# Reading a minibinder interface, mutant by mutant

Our target is a polyketide cyclase/dehydrase from Actinomycetota: MATLRSELAIAKPADVVWSVVVDDPIESWFPLIASSAVEGTSRTIVLQDGTKVEERIVTRDSTLRRFQYQIVGGDLPVESHLGTVDVIETSPTSSLVVYSTEIAPDAIGDVMGPAIAESLSGIRDRLE

Our starting design is a 63-residue minibinder: SRDEDELAMARFAVLVIKIFKERYAGLLSKEEIYEITKAFADKFIGHFTNPEAIQMVKEAVAE

Co-folded model of the target and the binder:
């Protein structure tokens, strides 16, 4: 089991950053993703190369500003996964975004780490 | 199977490399992009036994 964490400070209010995470399609800020579709708590992801990833949304808490999801199927050899995005208010005009991942097997974590870091840059870039 | 798993992980790694190169073209030098993607690839493929999976990732770095 690998544990991954990346964080990025964004000079925007927490509610603005949070709306990108929960209201915008994930492909609008996550560079590897070509398209997504959400139906209830199910999210289907297609990566830029056509790889399919099936996900379940586990947490969407606007009080905590926490979003959590799990990979539950598709084309990647994932044994277990939990992704967590937290938007933390650091001032009325600034936020810290923390993207954590627990993933097995460890080997896929080596690829997932850089992908997570780039997605945080994608959130910031979308808000600039 | 392990071979199928390694090929799937290799394709994912190739995508990460490709997207990184596209995002940083013109922002980083070609040498910087090569060094970053090689370091990523070397760490990742060190656990693989499938030569096709290894070659796939190495080709993405070299490109």
């Amino acid at each position: 089991m690998a544990t991954l964490r990346s964080e990025l400070a964004i000079a925007k209010p927490a509610d603005v950053v949070w709306s990108v995470v929960v209201d915008d399609p994930i492909e609008s800020w996550f560079p590897l993703i070509a398209s997504s579709a959400v139906e209830g708590t199910s999210r289907t992801i297609v990566l830029q190369d056509g790889t399919k990833v099936e996900e379940r949304i586990v947490t969407r808490d606007s009080t905590l500003r926490r979003f959590q999801y799990q990979i539950v199927g598709g084309d990647l050899p994932v044994e277990s996964h939990l992704g967590t995005v937290d938007v933390i208010e650091t001032s009325p005009t600034s936020s810290l975004v923390v993207y954590s991942t627990e993933i097995a097997p460890d080997a896929i974590g080596d690829v997932m780490g850089p992908a997570i870091a780039e997605s945080l840059s994608g959130i910031r870039d979308r808000l600039e | 199977s392990r071979d199928e798993d390694e090929l799937a992980m290799a394709r994912f790694a190739v995508l990460v490399i490709k997207i990184f190169k596209e995002r940083y073209a013109g922002l980083l030098s070609k040498e910087e992009i090569y060094e970053i993607t090689k370091a990523f690839a070397d760490k990742f493929i060190g656990h693989f036994t499938n030569p096709e999976a290894i070659q796939m990732v190495k080709e993405a770095v070299a490109e």

Let's look at where they meet. The target offers a hydrophobic patch formed by Leu32, Leu47, Leu76, Ile108, Val111 and Met112. Around it lie Pro31, Pro77 and Pro114, and the acidic Asp49, Asp110 and Glu118. The binder lays its first helix across this patch, while its second helix meets the target around Val111.

All the structures and binding effects we will discuss are computed, not measured. We compare each mutant with the reference, the best design so far, and carry substitutions forward only when they score above it.

## 1. F12W

With F12W, in the first helix, predicted binding is far weaker. The binder's Phe12 sits at the heart of the patch, against target Leu32, Leu47, Leu76, Ile108, Val111 and Met112. With tryptophan, the binder cannot be placed reliably, perhaps because the larger ring has no room.

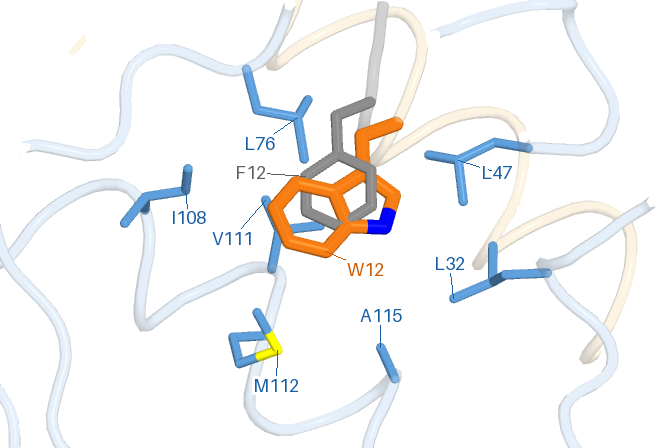
F12W is shown with the old side chain gray, the new one orange, and target residues, including Leu32, Leu76 and Met112, blue. Throughout, dashed lines are the polar contacts of just the one model drawn; the text goes by what most predictions agree on, which may be fewer bonds.

## 2. L15P

Further along that helix, L15P scores far below the reference. The binder's Leu15 rests against target Leu32, Leu47, Gln48 and Asp49, and the mutant yields no trustworthy complex. Proline lacks the backbone hydrogen that a helix relies on, so it may damage both helix and contact.

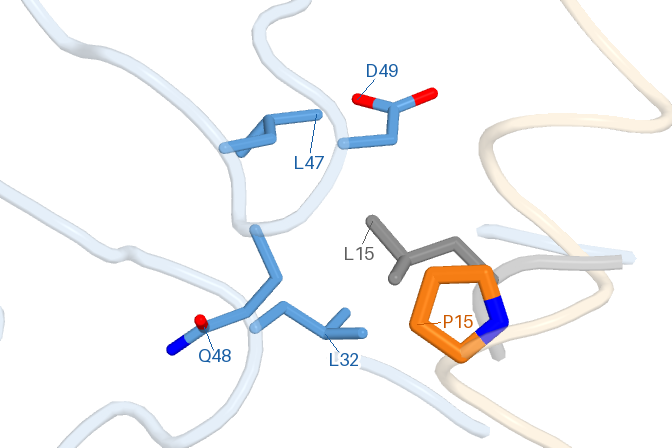
L15P appears beside target Leu32, Leu47, Gln48 and Asp49.

## 3. Y24S

Y24S leaves computed binding about the same. Late in the first helix, Tyr24 leans on target Glu118 and hydrogen-bonds to it. Serine keeps no lasting contact, and binder Ile19 also loses target Gln48. Apparently the tyrosine contributes little overall, though it stays in the reference.

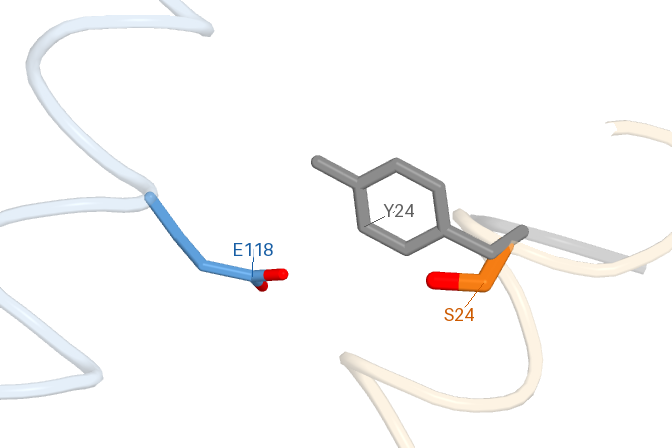
Y24S is drawn with target Glu118.

## 4. L15K

The L15K mutant is predicted to bind far more weakly. You might imagine lysine pairing with target Asp49, but no dependable binding mode emerges. A likely cost is putting a charge where leucine covers target Leu32 and Leu47.

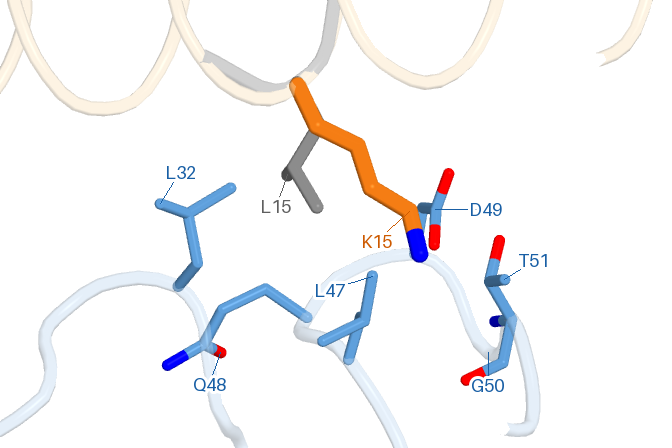
L15K, superimposed on the reference pose, is shown near target Leu32, Leu47 and Asp49.

## 5. D5I

Computed binding goes down sharply with D5I, early in the first helix. Aspartate and isoleucine both touch target Pro77, but elsewhere binder Met9, Val16 and Ile19 lose target Ile108, Val111 and Gln48, respectively. That pattern suggests the branched side chain shifts the way the whole helix sits.

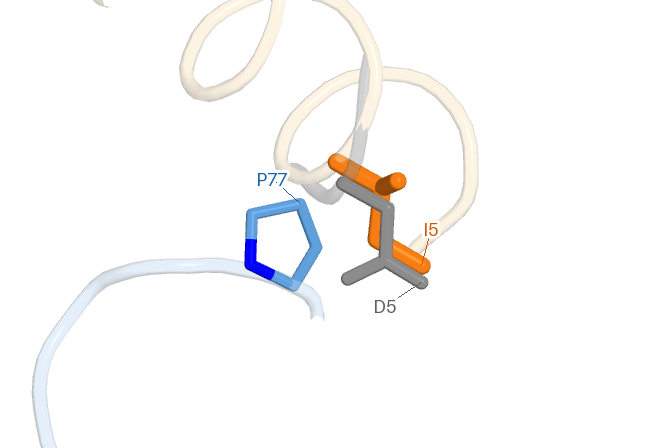
D5I appears next to target Pro77.

## 6. L15Y

L15Y makes predicted binding much weaker. Leucine's fit against target Leu32, Leu47, Gln48 and Asp49 gives way to an uncertain placement of the binder. Tyrosine has plenty of nonpolar surface, but its rigid ring is probably the wrong shape here.

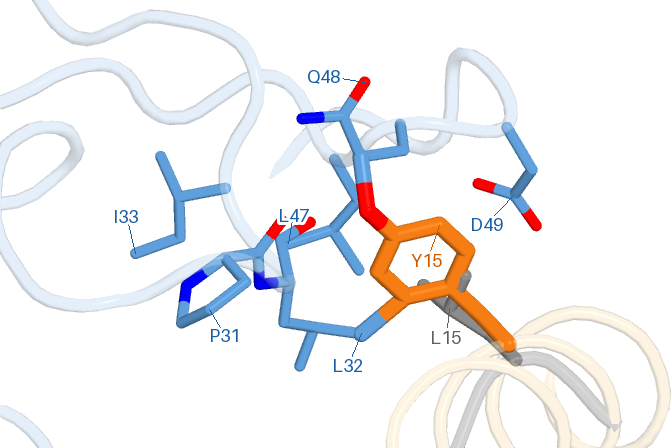
L15Y is shown among target residues including Pro31, Leu32, Leu47 and Gln48.

## 7. G46K and T49K

Together, G46K and T49K score below the reference. Binder position 46 lies in the second helix and position 49 in a loop, and neither holds a stable contact with the target before or after. The contacts don't explain this loss.

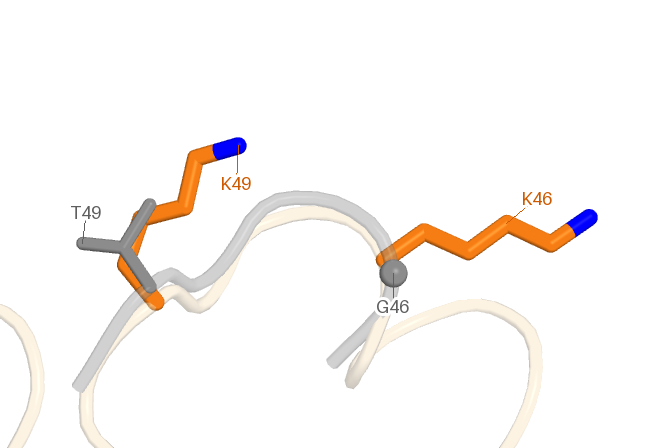
G46K and T49K are shown with no target residue near enough to draw.

## 8. L15A and V16N

Combine L15A with V16N, and computed binding goes down steeply. In the reference, both first-helix residues touch target Leu32, and Val16 also meets target Val111. The mutant has no reliable pose. Shrinking one side chain and making its neighbor polar plausibly strips away hydrophobic contact, though we can't apportion the blame.

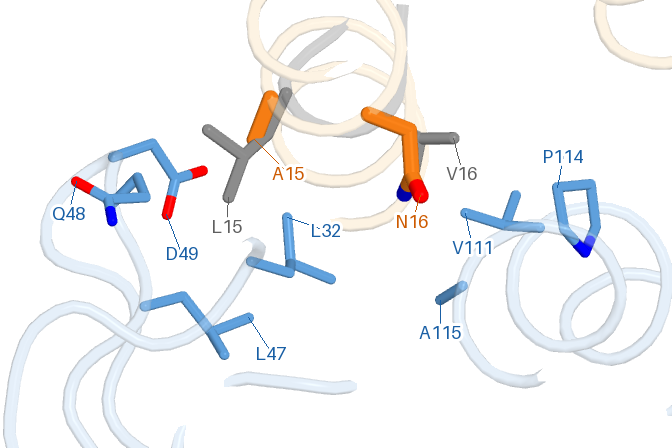
L15A and V16N appear with target residues including Leu32, Leu47 and Val111.

## 9. R11K

R11K scores about level with the reference, so arginine stays. From the first helix, Arg11 only grazes target Asp49, while lysine settles against it. Both carry a positive charge, which may be why the exchange matters so little.

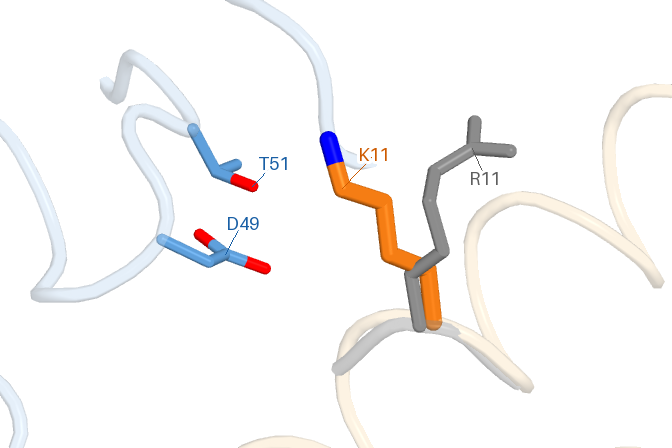
R11K is drawn beside target Asp49 and Thr51.

## 10. R11A and F12H

The mutant carrying R11A and F12H is predicted to bind much more weakly, and its position on the target is uncertain. Binder Arg11 has only a marginal contact to lose, whereas Phe12 lies among the target's hydrophobic residues. The polar histidine is therefore the likelier culprit, but this pair doesn't isolate it.

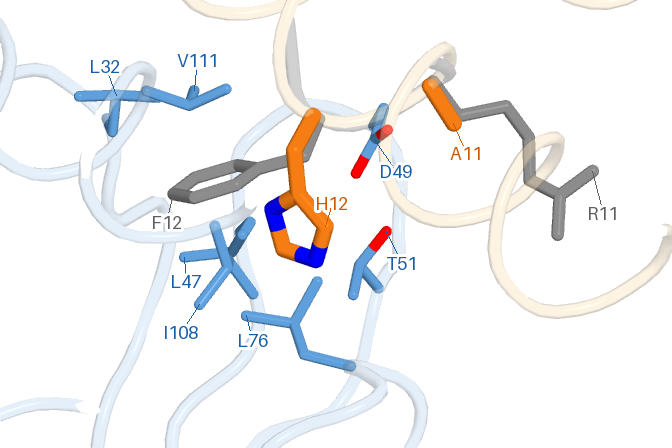
R11A and F12H, overlaid on the reference pose, appear near target Leu32, Asp49, Leu76 and Val111.

## 11. L15M

With L15M, the design scores far below the reference. Methionine reaches the same target residues as leucine, but the surroundings change. Binder Ala8, Ile19 and Arg23 lose target Pro77, Gln48 and Pro31, respectively, while binder Val16 and Arg23 gain target Pro114 and Ser121. Hydrophobicity alone seems insufficient at position 15, where leucine's shape may set how the helix lies.

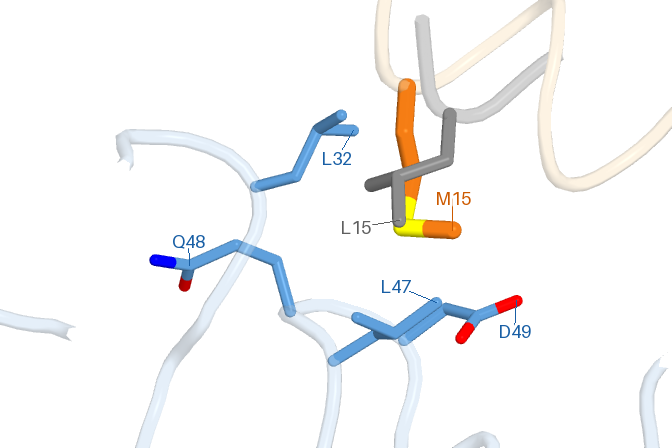
L15M is shown against target Leu32, Leu47, Gln48 and Asp49.

## 12. A8Y

Predicted binding is far weaker for A8Y. The small Ala8 of the first helix lies against target Pro77, and with tyrosine there is no convincing bound arrangement. The helix probably passes too close to that target loop to admit a ring.

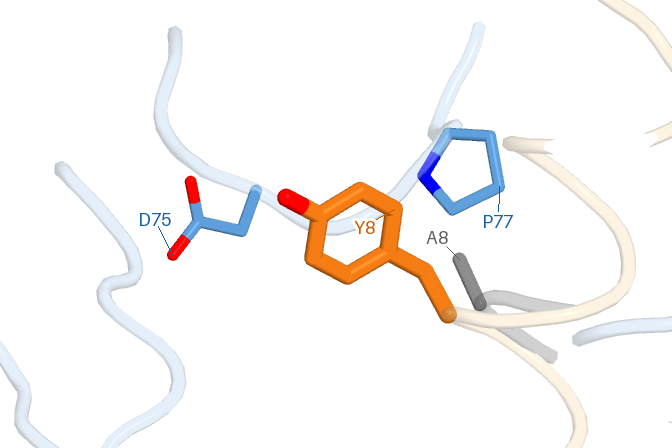
A8Y appears with target Asp75 and Pro77.

## 13. Y24H

Y24H is predicted to bind more tightly, and becomes the reference. Histidine keeps the hydrogen bond to target Glu118 without tyrosine's broader contact, and binder Ile19 loses target Gln48. Recall that serine gives up the bond at no evident cost. Perhaps histidine's shorter ring makes it with a more favorable geometry than tyrosine can.

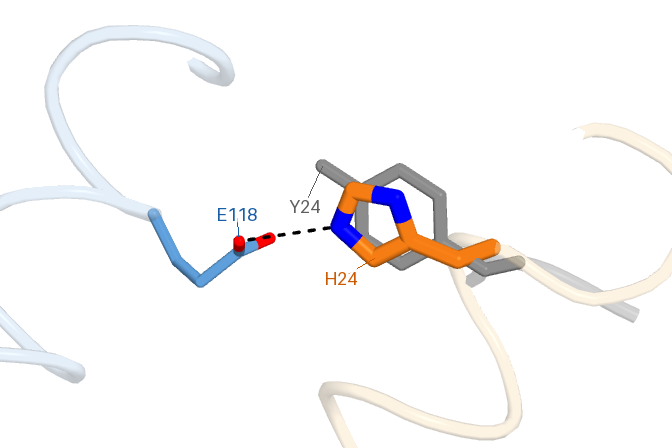
Y24H is shown next to target Glu118.

## 14. F12I and F44L

Computed binding holds about steady with F12I and F44L, so neither is kept. Binder Ile12 retains much of the hydrophobic patch, losing target Ile108 and Met112 and gaining Thr51. In the second helix, the reference's Phe44 touches target Ala107, Asp110 and Val111, while leucine reaches only Val111.

Elsewhere, some first-helix contacts disappear, but binder Met9 gains target Val111 and binder Arg11 forms a salt bridge with target Asp49. Gains may be offsetting losses. At least in this pairing, position 12 need not be aromatic.

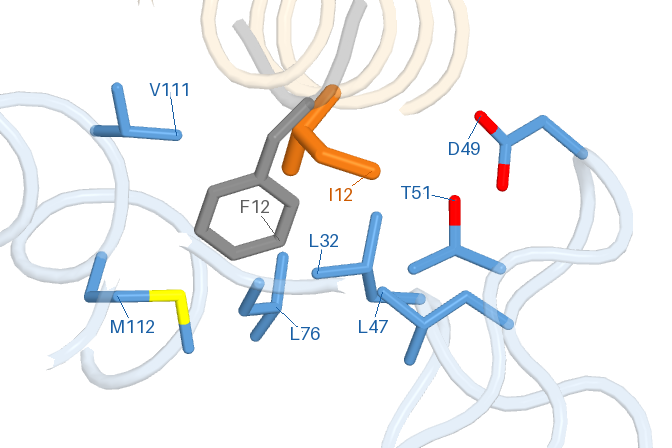
F12I is drawn with target residues including Leu32, Leu47, Thr51 and Leu76.

## 15. M9I and V16L

With M9I and V16L, both in the first helix, computed binding goes up, and we carry the pair forward. Ile9 keeps methionine's contacts with target Pro77, Ala107 and Ile108. Leu16 keeps target Leu32 and Val111 and extends to Pro114 and Ala115. Meanwhile, binder Ala13 loses target Val111, and binder His47 loses target Ala107 and Asp110. Leucine's longer reach is an appealing explanation, but neither substitution is tested alone.

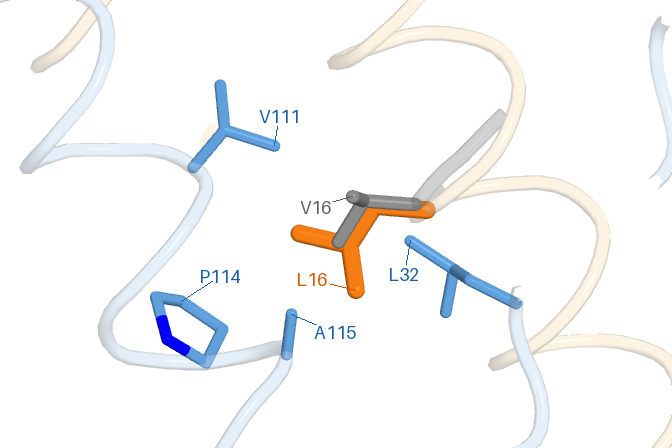
V16L appears with target Leu32, Val111, Pro114 and Ala115.

## 16. F44V

F44V scores above the reference and takes its place. Valine keeps the contact with target Val111 and gives up target Asp110, which now forms a salt bridge with binder Lys43. Binder His24 also rests more fully against target Glu118. The smaller side chain may let the second helix settle so that the charges can pair.

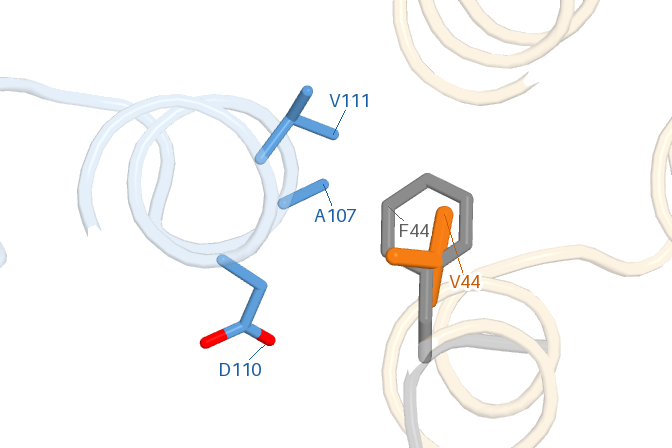
F44V is shown near target Ala107, Asp110 and Val111.

## 17. F40L

For F40L, predicted binding is essentially unchanged, and phenylalanine stays. In the second helix, Phe40 spans target Val111 and Pro114, whereas leucine touches only Pro114. Target Asp110 gains contact with binder Val44 but loses its salt bridge to binder Lys43. The ring appears dispensable, and that bridge may not be decisive by itself.

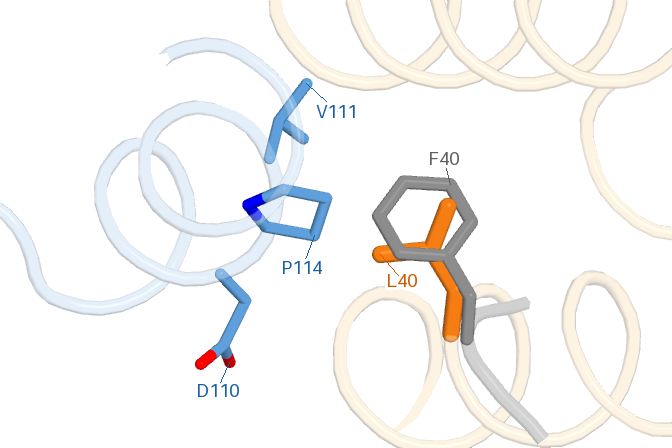
F40L is drawn beside target Asp110, Val111 and Pro114.

## What this target wants

The best design of the series carries M9I, V16L, Y24H and F44V: SRDEDELAIARFAVLLIKIFKERHAGLLSKEEIYEITKAFADKVIGHFTNPEAIQMVKEAVAE

It is predicted to bind far more tightly than the starting design, and its interface is modelled with confidence.

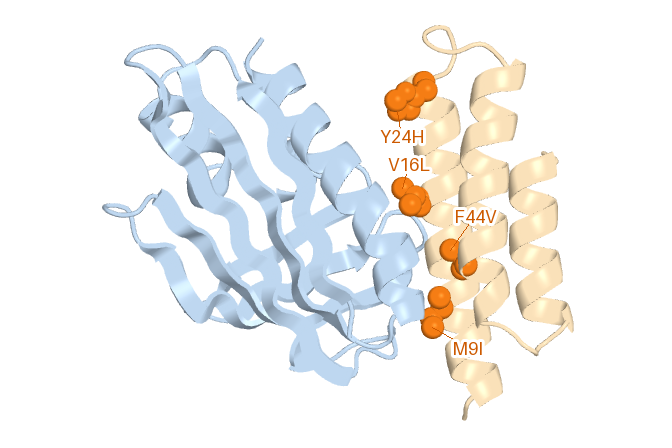
The whole final complex shows the target in pale blue and the binder in pale orange, with side chains that differ from the start as orange spheres.

So what should you take away? The predictions favor a closely fitted hydrophobic face on the binder's first helix. That means a small Ala8, phenylalanine at 12 (with isoleucine tolerated alongside F44L), and leucine at 15, where every replacement tried scores far lower. Ile9 and Leu16 are favored as a pair.

On the second helix, they favor valine over phenylalanine at 44, against target Val111, and accept phenylalanine or leucine at 40. The rim is polar: binder Arg23 and His24 engage target Glu118, while binder Lys43 and His47 engage target Asp110. Histidine is the preferred residue of those tried at 24, and either arginine or lysine serves at 11.

Finally, the predictions argue against extra bulk at binder positions 8 and 12, isoleucine in place of Asp5, the lysine pair at 46 and 49, and proline, charged or polar side chains in the middle of the hydrophobic face.